User: My target is an SMI1/KNR4 family protein from Pseudoteredinibacter: MALNEDFEEVLEALQEIAERVPVPLDLPEHDDLVDIEEAILLPIPPIYRDFLLHASDLIIGSLEPATAADPSSHSYLADMAPEAWQRGLSRELLPICPCPEGYYAVNQDDEIVLWHFDGNTEEAAESIWHWARDIWANS

The starting design is a 66-residue minibinder: MSREELYKLIYRYIRRHVKSDENDKLAEAYYEFMKENGWLNGETLEDVKELILEAKAQFRREKAAQ

In silico complex, binder last:
Amino acid sequence: MALNEDFEEVLEALQEIAERVPVPLDLPEHDDLVDIEEAILLPIPPIYRDFLLHASDLIIGSLEPATAADPSSHSYLADMAPEAWQRGLSRELLPICPCPEGYYAVNQDDEIVLWHFDGNTEEAAESIWHWARDIWANS
Amino acid sequence: MSREELYKLIYRYIRRHVKSDENDKLAEAYYEFMKENGWLNGETLEDVKELILEAKAQFRREKAAQ
């Protein structure tokens, strides 16, 4: 599905504030996402998939969300998800970004929660693009 | 840019882009990037290469500890 116009505006804003890098990071291809889904046995929700495909090459602020192009990356989603689940995140949630309190994670409706290591969960954003605009961009 | 600040920038990048095996090419790219941005404070290409090697070594140590 083509990226939503509102999300395209968020992407452009993120790109304007992202750190400049000497060699561009790679974005994943669809087959990279299939490989991840096969490894973790959980589908990547559609809006999170769009974020990975379009914005996971960006370096912004202090938060480091998941990436999907390089299995050796410290942020590779297929490694992040089992780690988060081992620490107590529900297996029905997919992490999008670690933070000091716990993990930001997406449910199967593409909504973002903040799961705290102490076990509490709170709503964080309507979608990963709202999270990126309101939380990541300000991190 | 201070040497400490430069190292932190390199380390953040290295953690995400580990698959590069061409240290000399990466060092040249970083050196030219820093020069374009006016961030060099006497660093040579060899200094940048040393920072990259230190950053990769640090990442390998941290990954091995997990």
């Amino acid at each position: 599905m083509a990226l939503n116009e509102d999300f395209e505006e968020v992407l452009e804003a993120l790109q304007e504030i992202a750190e400049r890098v000497p060699v561009p990071l790679d974005l994943p291809e669809h087959d990279d996402l299939v490989d991840i889904e096969e490894a973790i046995l959980l589908p990547i929700p559609p809006i999170y998939r769009d974020f990975l495909l379009h914005a996971s090459d960006l370096i912004i602020g202090s938060l480091e969300p998941a990436t999907a192009a390089d299995p050796s990356s410290h942020s590779y989603l297929a490694d992040m998800a089992p780690e988060a689940w081992q620490r107590g995140l529900s297996r029905e949630l997919l992490p999008i970004c670690p933070c000091p309190e716990g993990y930001y994670a997406v449910n199967q409706d593409d909504e973002i929660v903040l799961w705290h290591f102490d076990g509490n969960t709170e709503e964080a954003a309507e979608s990963i693009w709202h999270w990126a605009r309101d939380i990541w961009a300000n991190s | 840019m201070s040497r400490e600040e430069l190292y932190k920038l390199i380390y953040r990048y290295i953690r995400r882009h580990v698959k590069s095996d061409e240290n000399d090419k990466l060092a040249e790219a970083y050196y030219e990037f820093m020069k374009e941005n006016g961030w060099l404070n006497g660093e040579t290409l060899e200094d940048v290469k040393e920072l990259i090697l230190e950053a990769k070594a640090q990442f390998r140590r941290e990954k091995a500890a997990q």

How does it sit?

Reply: It lies mostly against target loops. On binder helix 1, R12 and R15 form salt bridges with target E19 and E64, R15 also holds target H74, and Y13 and R16 cover hydrophobic residues around target L25. On helix 2, Y30 and F33 meet target P22. On helix 3, F59 touches target H74 and K63 hydrogen-bonds to the backbone of target S72. All structures and binding effects here are computed estimates, untested by experiment.

User: What does R12N/R15W do?

Reply: Predicted affinity falls. The mutant has no reliable placement on the target. Neither substitution can replace the salt bridges to target E19 and E64, though their effects cannot be separated.

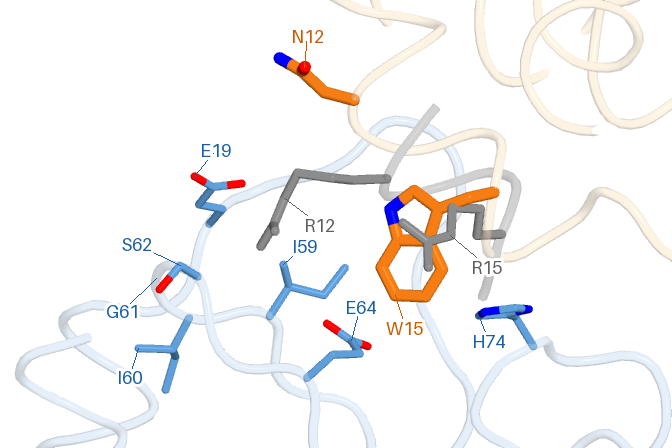
R12N and R15W near target E19, E64 and H74, with old side chains gray, new ones orange and target residues blue. The close-ups each come from a single predicted structure, whose polar contacts are dashed; the text goes by what most predictions agree on, which may be fewer bonds.

User: And Y30F/K63R?

Reply: This ranks better and becomes the working design. F30 still rests against target P22 without its hydroxyl. R63 keeps the bond to target S72 and adds a salt bridge with target D79. Arginine's longer reach may help, but either substitution could be responsible.

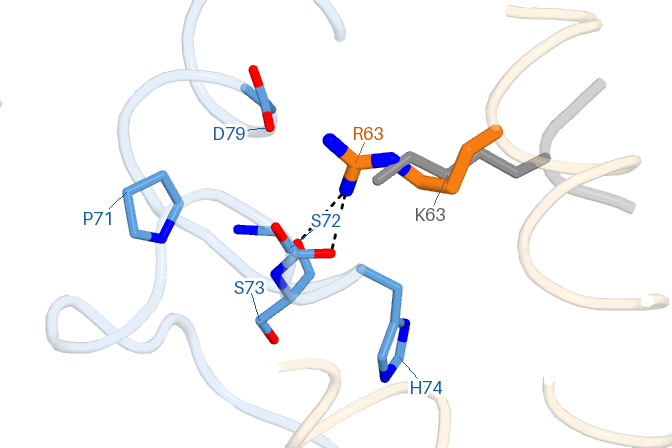
K63R beside target S72 and D79.

User: How about Y13A/F59T?

Reply: It comes out behind in the prediction. In the working design, Y13 hydrogen-bonds to target E19 and the R20 backbone and lies against target V21, P22 and I59, while F59 touches target H74. Neither small replacement keeps a lasting contact, and the binder shifts, probably because so much ring surface is gone.

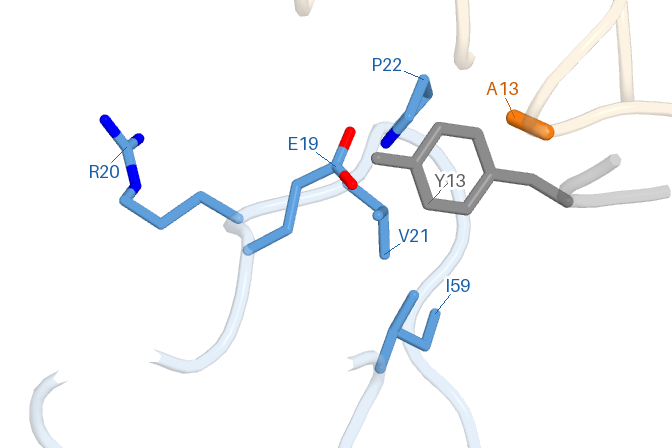
Y13A near target E19, V21, P22 and I59.

User: What about F59W?

Reply: The ranking barely moves. Tryptophan leans against target H74 as phenylalanine does, so the larger ring appears to offer nothing extra.

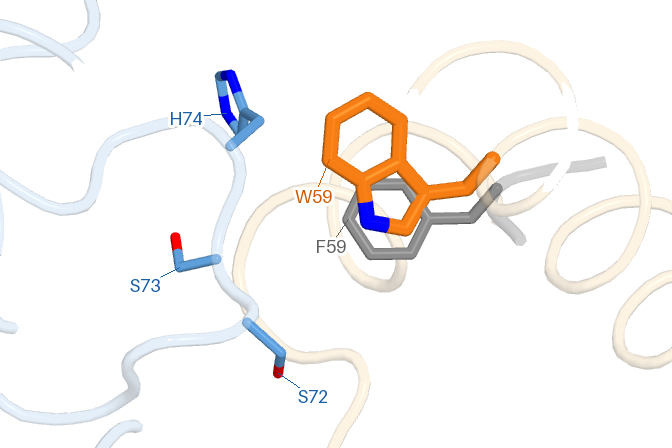
F59W beside target H74.

User: And R12N/R16F?

Reply: Predicted affinity is about unchanged. N12 loses the salt bridge to target E19. F16 gives up one to target E64 but settles against target L25, I59 and H74. A gain could be offsetting a loss, or both could matter little.

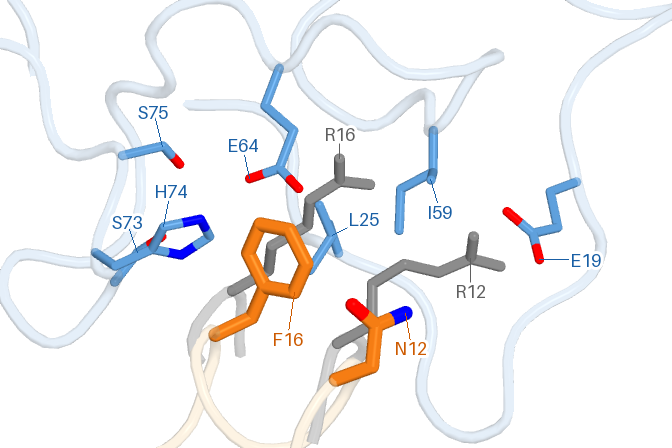
R12N and R16F with target E19, L25, I59, E64 and H74.

User: What happens with V18T/F59H?

Reply: It ranks about level. In the loop after helix 1, T18 turns a nonpolar contact with target S72 into hydrogen bonds to target D70 and S72. H59 trades contact with target H74 for a bond to the S72 backbone. These exposed bonds may merely replace bonds to water.

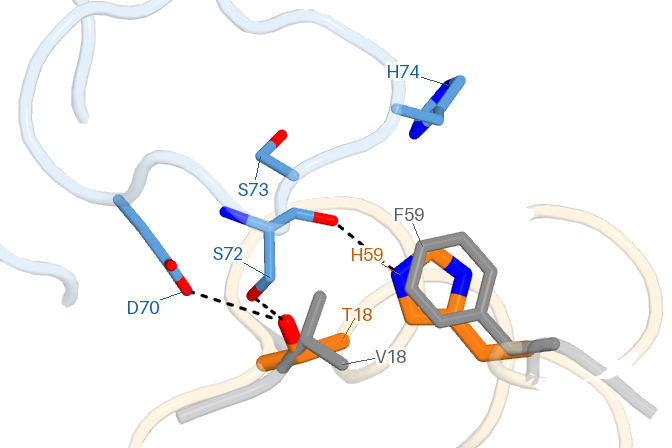
V18T and F59H near target D70, S72 and H74.

User: How does R12Q/F33I fare?

Reply: It ranks far worse, with no dependable binding arrangement. The substitutions remove the charge facing target E19 and the ring covering target R20, V21 and P22. Either loss could contribute.

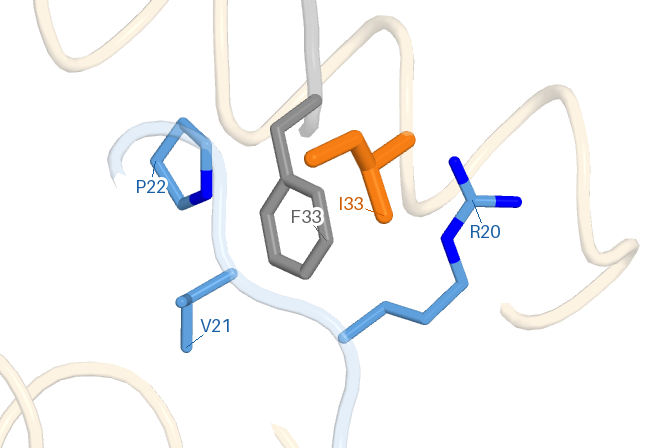
F33I by target R20, V21 and P22.

User: And F33I alone?

Reply: Predicted affinity falls, and the placement is again uncertain. Isoleucine is hydrophobic but branched, so the target's R20 to P22 stretch seems to favor phenylalanine's broad, flat face. The smaller drop suggests that R12Q adds to the previous mutant's loss.

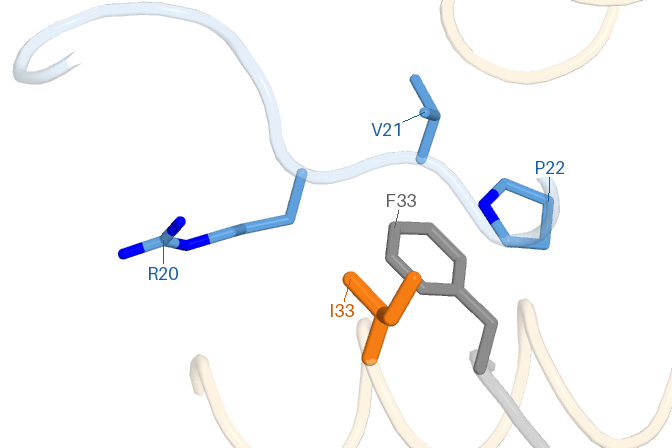
F33I alongside target R20, V21 and P22.

User: What about R12L/E36I?

Reply: This comes out far behind in the prediction, without a trustworthy pose. Hydrophobic side chains replace the partners of target E19 and R20, the latter paired with E36 on binder helix 2. Removing two salt bridges together is a plausible cause.

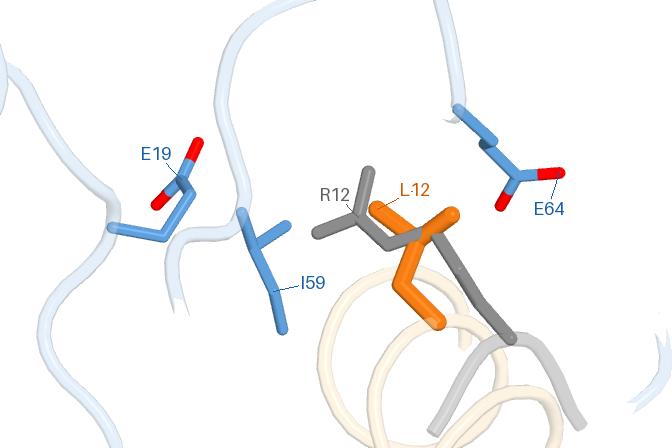
R12L near target E19.

User: And R12Y/K19R?

Reply: The ranking holds about steady. Y12 touches and hydrogen-bonds to target E19, so a neutral partner seems workable there. In the binder loop, R19 gives up lysine's contacts with target D26 and D70 and lies against target L25 instead.

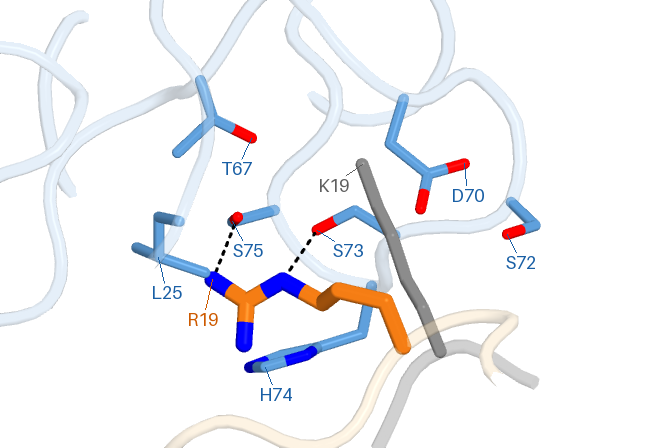
K19R near target L25 and D70, with the old binder laid onto the new pose.

User: What does R15N/F33H do?

Reply: It ranks worse. N15 stays with target H74 but has only a hydrogen bond to target E64 in place of the salt bridge. The smaller, more polar H33 touches target P22 yet loses R20 and V21. Both changes plausibly cost something.

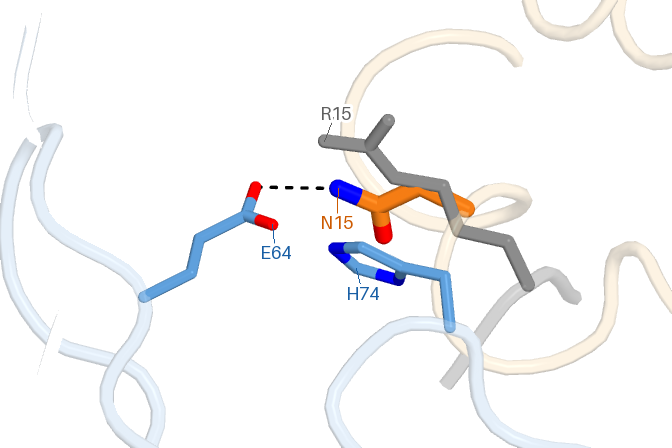
R15N with target E64 and H74.

User: How about R15Q/F33I?

Reply: Predicted affinity falls sharply, and no convincing pose emerges. The drop exceeds that of F33I alone, which suggests glutamine is a poor stand-in for the positive side chain beside target E64 and H74.

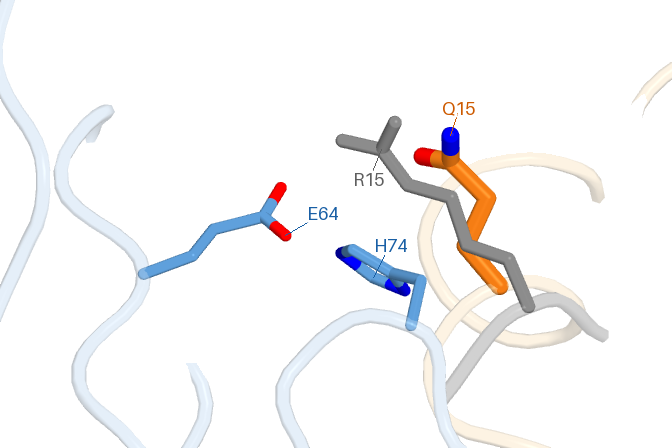
R15Q near target E64 and H74.

User: And F59H alone?

Reply: It comes out about even in the prediction. Histidine keeps the contact with target H74 and adds a hydrogen bond to the target's S72 backbone. Like F59W, it suggests that this position accepts varied rings.

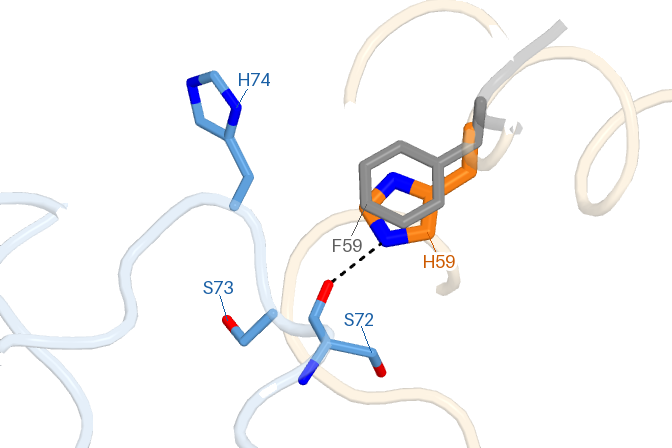
F59H beside target S72 and H74.

User: What about R15K/F59Y?

Reply: Predicted affinity rises, and this becomes the working design. K15 keeps a backbone bond and close contact with target H74, though the salt bridge to target E64 disappears. Y59 hydrogen-bonds to the backbone of target S72 and H74. Those bonds may help, but a similar bond brings F59H no gain, and neither substitution is isolated.

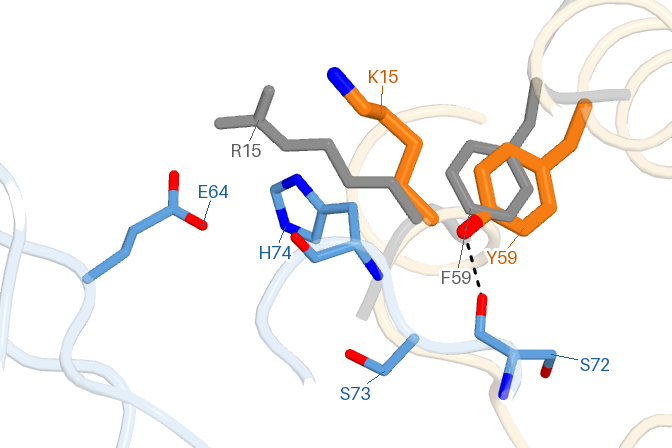
R15K and F59Y with target E64, S72 and H74.

User: And A29I/R63S?

Reply: The mutant ranks worse. On helix 2, I29 presses against target P22, which alanine only grazes. The short S63 loses target S72 and D79, and the binder shifts. Either the lost reach or the added bulk could explain the result.

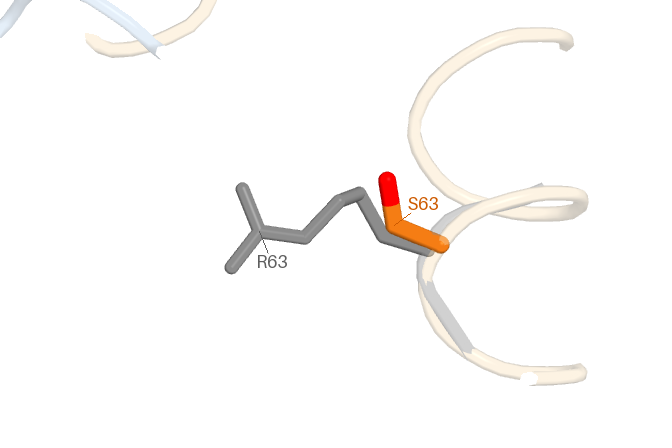
R63S, with the old binder laid onto the new pose and no target residue near enough to draw.

User: How does F33Q/R63L do?

Reply: It comes out far behind in the prediction, and its placement is unreliable. Glutamine removes the ring over target R20 to P22, while leucine cannot form a salt bridge with target D79. Weakening two separate patches probably compounds the loss.

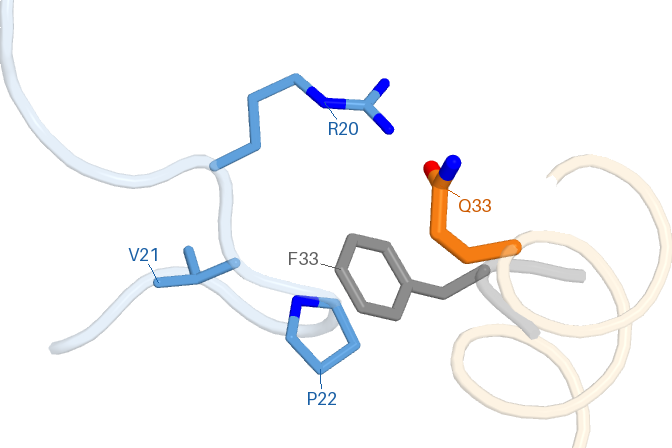
F33Q near target R20, V21 and P22, with the mutant laid onto the earlier design's pose.

User: What about R16Y?

Reply: Predicted affinity rises sharply, and the substitution joins the working design. Arginine touches target L25 and I59 and pairs with target E64. Tyrosine keeps the hydrophobic contacts and adds target H74, while binder K15 takes over the E64 salt bridge. Binder Y59 and R63 lose their bonds to the target backbone.

A ring seems to suit this partly hydrophobic spot. F16 makes the same contacts without a net gain, but it comes with R12N and before R15K/F59Y, so the hydroxyl cannot be credited.

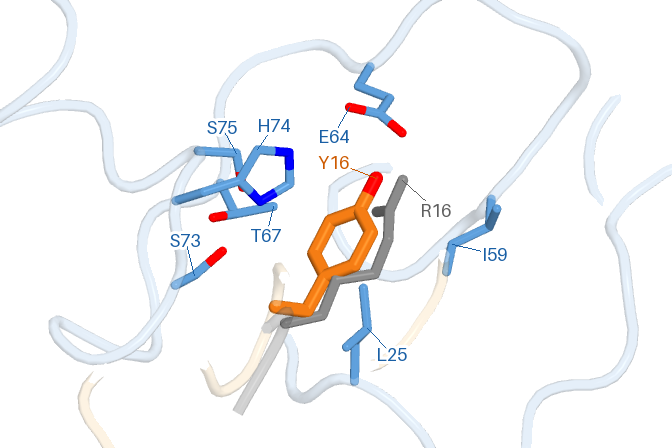
R16Y among target L25, I59, E64 and H74.

User: And R12K/E50A?

Reply: Predicted affinity stays about the same. K12 preserves arginine's salt bridge with target E19 and its hydrogen bond to the target's G61 backbone. Position 50, on helix 3, makes no persistent target contact with either side chain.

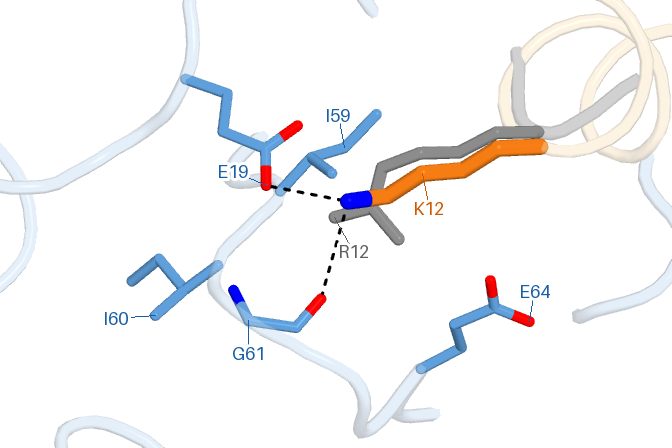
R12K near target E19 and G61.

User: Which design is best overall?

Reply: The one carrying R15K/R16Y/Y30F/F59Y/K63R ranks far better than the start and has a confidently modeled interface. Its sequence is: MSREELYKLIYRYIKYHVKSDENDKLAEAFYEFMKENGWLNGETLEDVKELILEAKAQYRRERAAQ

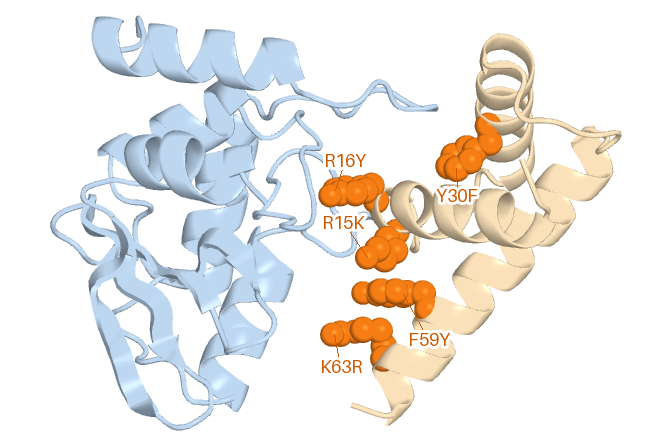
The final complex, with the target pale blue, the binder pale orange and side chains that differ from the start as orange spheres.

User: What does this target want from a binder?

Reply: The predictions favor aromatic rings flanked by long positive side chains. Binder F33 covers target R20 to P22, and Y16 meets target L25, I59 and H74; these have the clearest support from single substitutions. Y13 and F30 add cover around target P22, and position 59 accepts several rings against target H74.

Arginine or lysine suits binder position 12 opposite target E19, although tyrosine appears tolerated. K15 serves target E64 and H74, and R63 reaches an acidic target helix, pairing with E83 in the final design. The predictions argue against replacing F33, and, less certainly because the substitutions come in pairs, against shrinking the rings at 13 and 59, removing the charge at 15 or 63, or making both 12 and 36 hydrophobic.